Student: The target is PLAUR isoform 7, from Hominidae, possibly just one domain: MGHPPLLPLLLLLHTCVPASWGLRCMQCKTNGDCRVEECALGQDLCRTTIVRMWEEGEELELVEKSCTHSEKTNRTLSYRTGLKITSLTEVVCGLDLCNQGNSGE

The starting binder is this nanobody: QVQLVESVGGLVQPGDSLRLSCAASGPTSRLSAMAWFRQVPGKEREFVSHIIGRSYASYADSVEGRFTISRDSAKRTVYLQMNTLAPEDTAAYYCAASTRRGANWYNNGGEISWGQGTLVTVSS

Predicted starting complex, target first:
């Protein structure tokens, strides 16, 4: 009379369940509407995109955040249109909720 | 405090256009952003569009391509040009204004001034 060993099966079930879920990022629209986004397969980075504009002595800032694809990298570009200067900065990071935080006020 | 007065809305047919305006008065010298929101009775107020500074505009997906926000050179009046109106656009439309640099309408507390709203009805 033999009992199958239940303990190895239970240990196998406990060890076979990975503790990880996919990456989570903040998803924020430029109007400040934010939510937590669970990233899709192939989206292994969080991004923050900041557009800064200087116009007539006024500095303005737009911020957008989301999950993004693993091939994205940090970038900055700037351009002038008449008296307006526009700067775009995009920062990526690979840790859970790493793009959480205040806009640069 | 800043006071916002929307233009009279209207009753229009599907496919028509309508232009709303909103004039700000009071201590307006530091207004950085103005916006339009709308609300159907029994539903939460929803973002329609905003303009930051003079010309940086953004739109809800449901209105992009049909609506255009603009602002006069004094930055005290905002306009909403609504083209190709559909019954789904029926709502009370509210003007909003903010002095905050980033125009964050959802976590900007008491920094937002609101108009009293104007009704737009699109009937068949």
């Amino acid at each position: 009379m033999g009992h199958p060993p239940l303990l190895p099966l239970l240990l196998l079930l406990h060890t076979c369940v990975p503790a990880s879920w996919g990456l989570r990022c903040m998803q924020c629209k430029t109007n400040g509407d934010c939510r937590v986004e669970e990233c899709a397969l192939g989206q292994d980075l969080c991004r923050t995109t900041i557009v800064r504009m200087w116009e007539e002595g006024e500095e303005l800032e737009l911020v957008e955040k989301s999950c993004t694809h693993s091939e994205k990298t940090n970038r900055t570009l700037s351009y002038r249109t008449g008296l307006k200067i526009t700067s775009l900065t995009e920062v990526v990071c690979g840790l859970d909720l790493c793009n959480q935080g205040n806009s640069g006020e | 405090q800043v006071q916002l007065v929307e233009s009279v809305g209207g009753l229009v047919q599907p496919g028509d256009s309508l232009r709303l305006s909103c004039a700000a008065s009071g201590p307006t010298s530091r207004l950085s952003a103005m916006a339009w929101f709308r609300q159907v009775p029994g539903k939460e107020r929803e973002f329609v569009s905003h303009i930051i500074g003079r010309s940086y505009a953004s739109y809800a997906d449901s209105v992009e391509g049909r609506f255009t926000i603009s602002r006069d050179s004094a930055k005290r009046t905002v306009y909403l040009q609504m083209n190709t109106l559909a019954p789904e656009d029926t709502a009370a439309y509210y003007c909003a204004a903010s002095t905050r640099r980033g125009a964050n309408w959802y976590n900007n507390g008491g920094e937002i001034s609101w108009g009293q709203g104007t009704l737009v009805t699109v009937s068949s």

How does it sit?

Tutor: Numbering each chain sequentially, its CDR2 residues Ile52 and Tyr56 rest on target Leu62, while Arg54 pairs with target Glu55 and Glu56. In CDR3, Arg101 lies against target Glu59 and Leu60, and Trp105 and Tyr106 meet target Asn31. Every structure and binding change here is computed, not measured.

Student: Does the first step, p.Ile52Thr/p.Gly53Ser/p.Ser58Arg, make the binder less sticky?

Tutor: Yes, less sticky in the prediction. Ile52 packed against target Leu60 and Leu62, but this variant cannot be placed reliably. Losing hydrophobic contact may matter, though three CDR2 swaps share the blame.

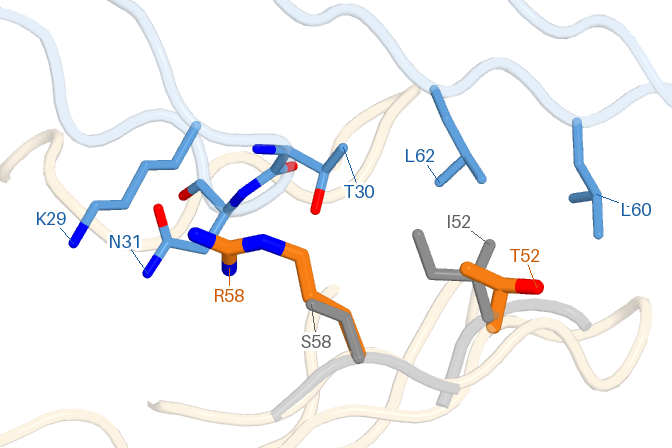
Binder swaps p.Ile52Thr/p.Ser58Arg are overlaid on the earlier pose near target Thr30, Leu60 and Leu62, with old side chains gray, new ones orange and target residues blue. Each close-up shows one of several predicted models, with close polar atoms joined by dashes; only those that persist from model to model count as bonds in the text.

Student: Is p.Gly53Ile at least as good as the running best?

Tutor: No, it is predicted to fall short. Gly53 grazed target Leu60, and isoleucine leaves no dependable pose. Perhaps the loop needs glycine's smallness or flexibility.

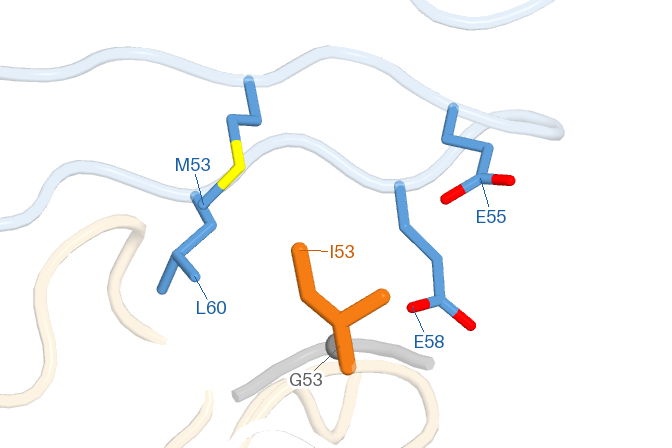
The p.Gly53Ile swap appears with target Met53, Glu55, Glu58 and Leu60.

Student: What does p.Gly102Thr/p.Asn104Ser/p.Tyr106Leu do to target engagement?

Tutor: It probably weakens it. Tyr106 covered target Asn31, Gly32 and Asp33, and Asn104 touched Gly32. The placement is now uncertain, and no single CDR3 swap can be blamed.

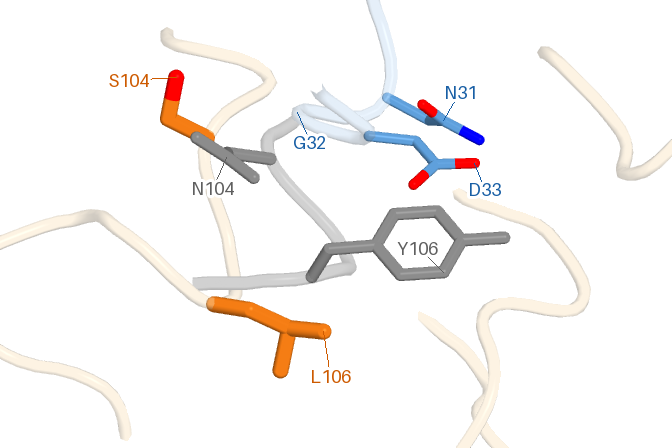
The p.Asn104Ser/p.Tyr106Leu swaps appear with target Asn31, Gly32 and Asp33.

Student: Should I expect better or worse binding from p.Ala57Ile?

Tutor: Neither; expect about the same. This CDR2 position makes no lasting target contact either way, although binder Ile52 loses its packing on target Leu62. The starting design stays.

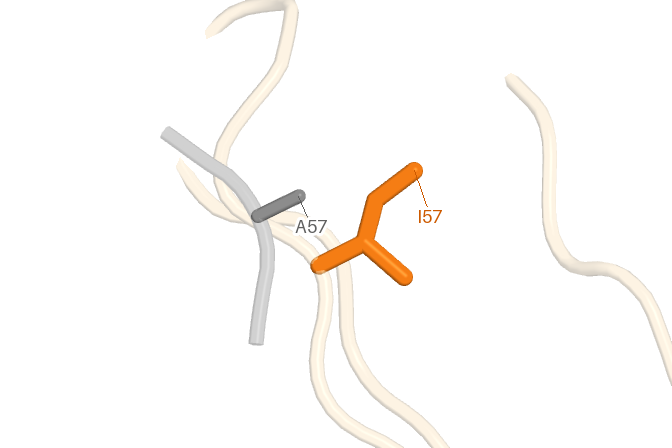
The p.Ala57Ile swap is shown with no target residue close enough to draw.

Student: Does p.Tyr106His cost any stickiness?

Tutor: Yes, the predicted grip weakens. Replacing just the tyrosine over target Asn31 to Asp33 leaves no trustworthy pose, suggesting that histidine's smaller, more polar ring covers this patch poorly.

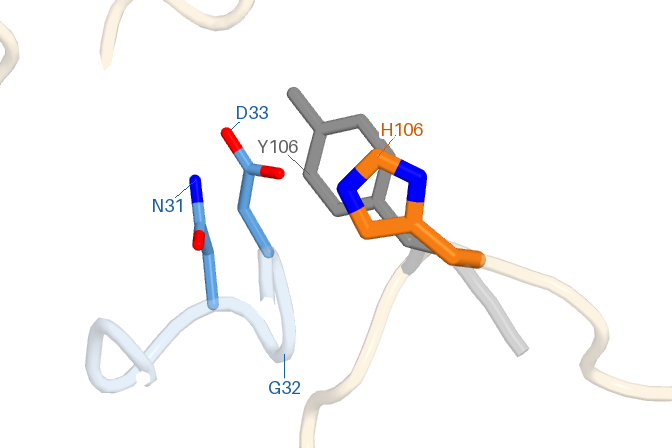
The p.Tyr106His swap is overlaid on the earlier pose beside target Asn31, Gly32 and Asp33.

Student: Does p.Ser29Leu measure up to the running best?

Tutor: Yes, it is predicted to surpass it, and takes its place. Neither residue at this CDR1 position steadily touches the target, so contacts don't explain the gain.

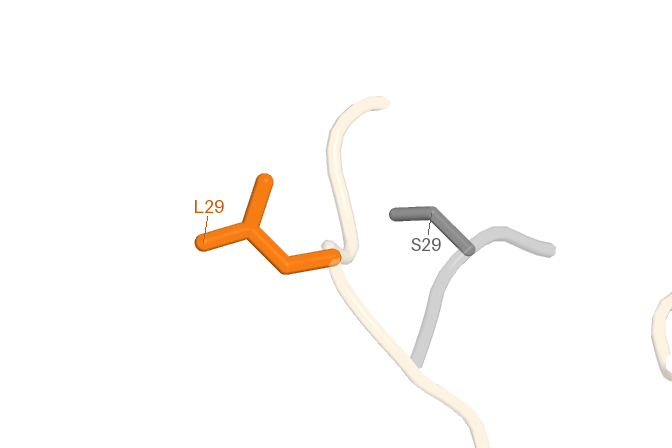
The p.Ser29Leu swap is shown without target residues, none being nearby.

Student: What follows for engagement from p.Arg101Pro/p.Gly102Ser/p.Asn104Gln?

Tutor: Probably no change, so Leu29 alone carries forward. In the running best, Arg101 forms salt bridges with target Glu59 and Glu61. Proline loses these but keeps the backbone hydrogen bond to Glu61, while Ser102 adds packing there, perhaps compensating.

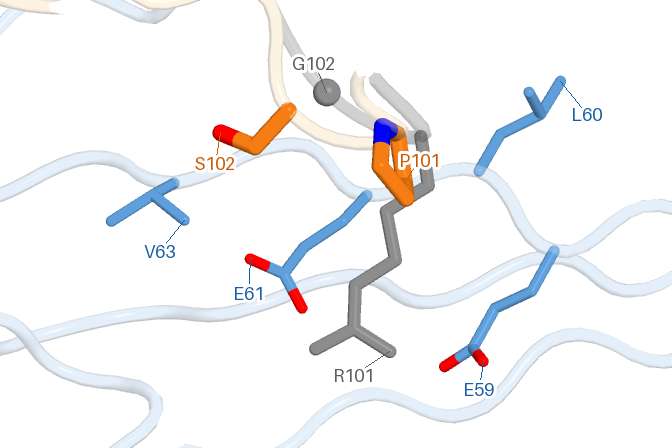
The p.Arg101Pro/p.Gly102Ser swaps appear with target Glu59, Leu60, Glu61 and Val63.

Student: Would ordering p.Arg30His get me better or worse binding?

Tutor: Neither, as modelled, so Arg30 stays. In CDR1 it packs against target Glu58, which histidine only brushes. That packing seems dispensable.

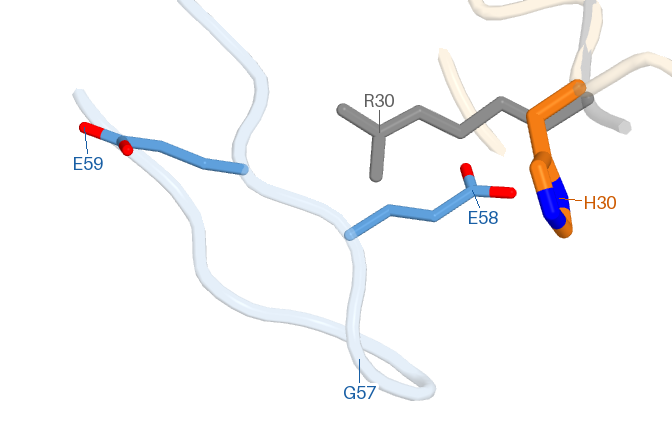
The p.Arg30His swap appears with target Gly57, Glu58 and Glu59.

Student: Is the binder less sticky with p.Gly102Arg?

Tutor: No, it is predicted to be stickier, and becomes the running best. Glycine hardly reached target Glu61; arginine forms a salt bridge with it and packs against both it and Val63. Binder Arg101 also gains a bridge to target Glu105. A long, positive side chain plausibly suits this acidic strand.

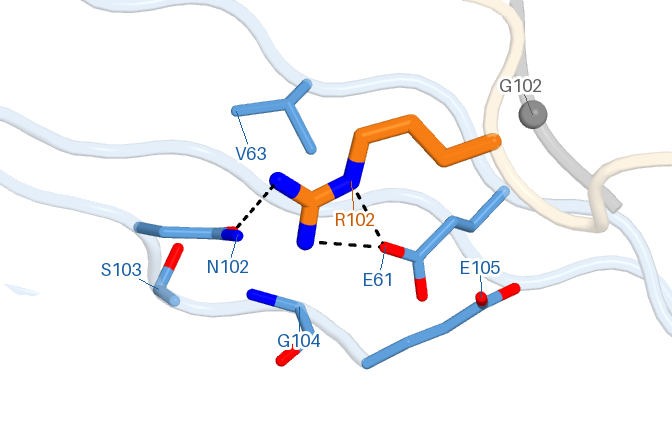
The p.Gly102Arg swap appears with target Glu61, Val63 and Glu105.

Student: Does p.Ile52Val/p.Ala57Thr/p.Gly109Glu clear the new bar?

Tutor: Yes, it exceeds it in the prediction, and all three swaps carry forward. Val52 keeps target Leu62 but releases Leu60, while Thr57 and Glu109 make no stable target contact. Binder Tyr56 gains a hydrogen bond to target Thr30, and Arg101 loses its Glu105 bridge. CDR2 may sit better, but no swap earns individual credit.

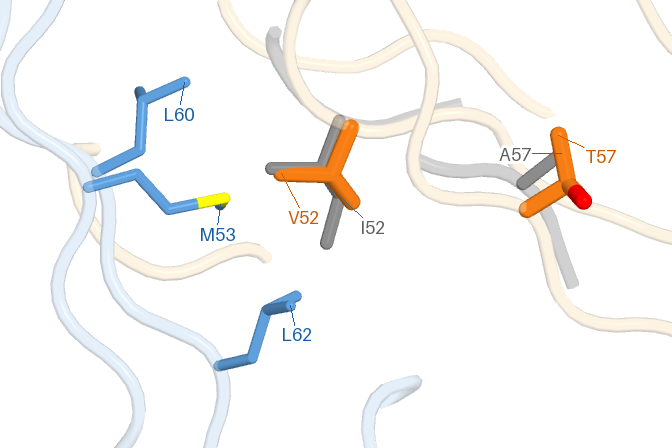
The p.Ile52Val/p.Ala57Thr swaps appear with target Met53, Leu60 and Leu62.

Student: What is your forecast for p.Ser32Phe?

Tutor: Probably weaker engagement. In CDR1, Ser32 skimmed target Glu58 and Leu60. Phenylalanine packs against both, but binder Arg101 loses Leu60, so the ring may crowd out a useful contact.

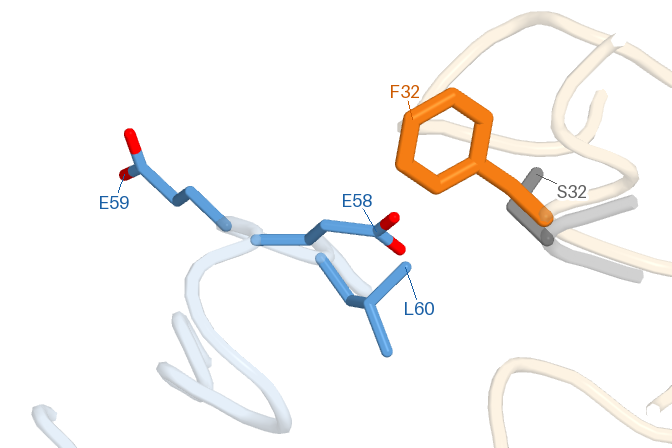
The p.Ser32Phe swap appears with target Glu58, Glu59 and Leu60.

Student: Does p.Val52Leu/p.Ser58Glu/p.Glu111Ile bind better or worse?

Tutor: Worse; predicted binding drops. Leu52 adds contact with target Leu60, Glu58 of the binder hydrogen-bonds to target Thr30, and Ile111 makes no steady contact. However, binder His50 and Tyr56 lose their hydrogen bonds to Thr30, possibly a poor exchange.

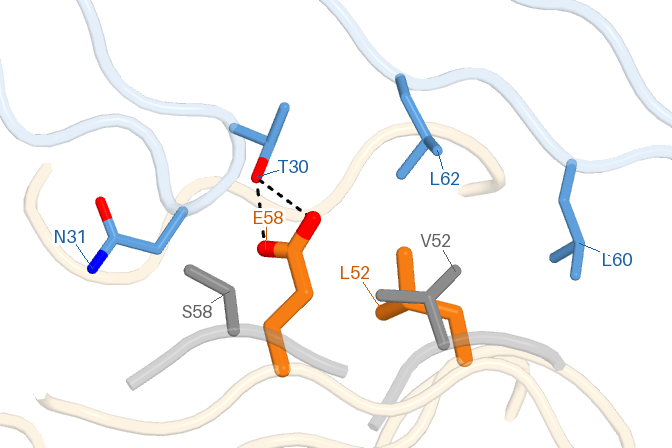
The p.Val52Leu/p.Ser58Glu swaps appear with target Thr30, Asn31, Leu60 and Leu62.

Student: Does p.Val52Leu alone reduce stickiness?

Tutor: Yes, according to the prediction. Leucine still meets target Leu62, yet binder His50 and Tyr56 again lose their hydrogen bonds to target Thr30, despite new contacts elsewhere. Leucine's shape may push CDR2 away from Thr30.

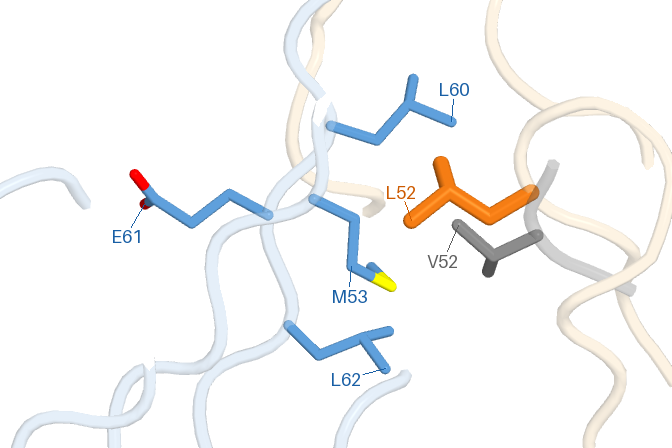
The p.Val52Leu swap appears with target Met53, Leu60, Glu61 and Leu62.

Student: Can p.Arg100Ser/p.Asn104Gln/p.Tyr106Phe match the running best?

Tutor: No, it is predicted to fall far short. Phe106 retains tyrosine's packing, Gln104 settles against target Gly32, and Ser100 gives up a faint touch on target Glu105. Binder Tyr56 loses its Thr30 hydrogen bond, and Arg101 its Leu60 packing. The missing hydroxyl or positive charge could matter, but contacts don't fully explain so large a drop.

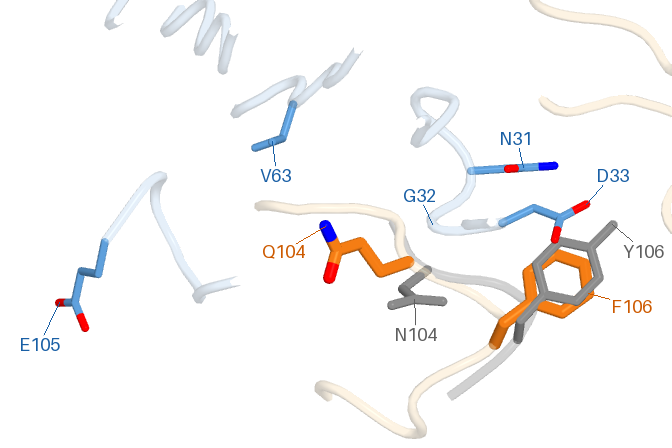
The p.Asn104Gln/p.Tyr106Phe swaps appear with target Asn31, Gly32 and Asp33.

Student: How should engagement respond to p.Arg100Lys?

Tutor: It probably stays level, so Arg100 remains. Lysine keeps the charge while losing the marginal touch on target Glu105, and binder framework Lys75 gains a salt bridge to target Glu56.

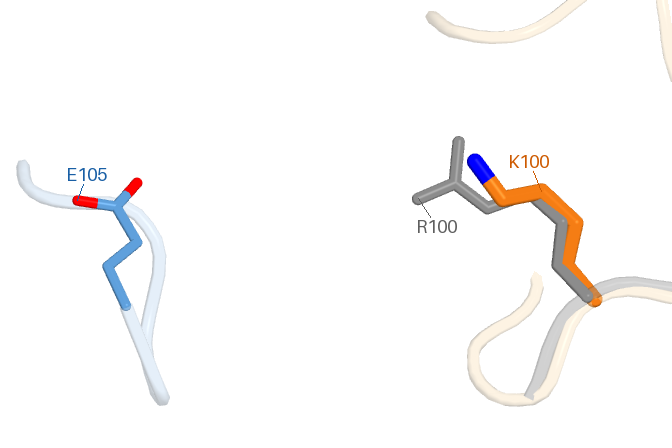
The p.Arg100Lys swap appears with target Glu105.

Student: Is p.Arg101Asp a better or worse binder to order?

Tutor: Worse, by prediction. Aspartate keeps the backbone hydrogen bond to target Glu61 but loses the packing and the salt bridges to Glu59 and Glu61. Since neutral proline was tolerated alongside other swaps, repulsion from those glutamates may be the problem.

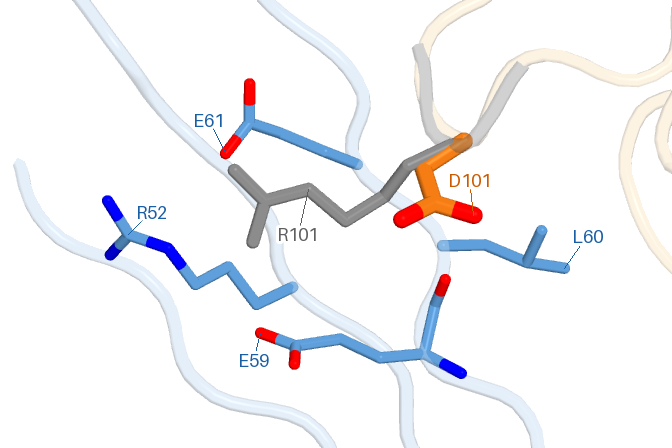
The p.Arg101Asp swap appears with target Arg52, Glu59, Leu60 and Glu61.

Student: Which design comes out best overall?

Tutor: The one carrying p.Ser29Leu/p.Ile52Val/p.Ala57Thr/p.Gly102Arg/p.Gly109Glu. It is predicted to bind far better than the start, with moderate confidence in its interface.

Its sequence is: QVQLVESVGGLVQPGDSLRLSCAASGPTLRLSAMAWFRQVPGKEREFVSHIVGRSYTSYADSVEGRFTISRDSAKRTVYLQMNTLAPEDTAAYYCAASTRRRANWYNNEGEISWGQGTLVTVSS

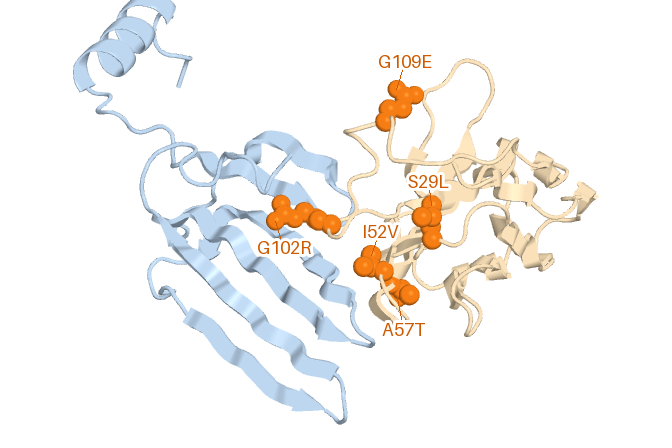
The final complex shows the target in pale blue, the binder in pale orange and side chains changed from the start as orange spheres.

Student: So what does this target want from a binder?

Tutor: The predictions favor long, positive side chains facing its acidic strand: binder Arg102 at target Glu61, beside Arg101 at Glu59 and Glu61. They favor a compact hydrophobic residue, such as Val52, on target Leu62, with binder His50 and Tyr56 hydrogen-bonding to target Thr30. Over the target's Asn31 patch, they support keeping binder Trp105, whose backbone bonds to Asn31, and Tyr106. On the binder, they argue against bulk at 32 or 53, leucine at 52, negative charge at 101 and histidine at 106.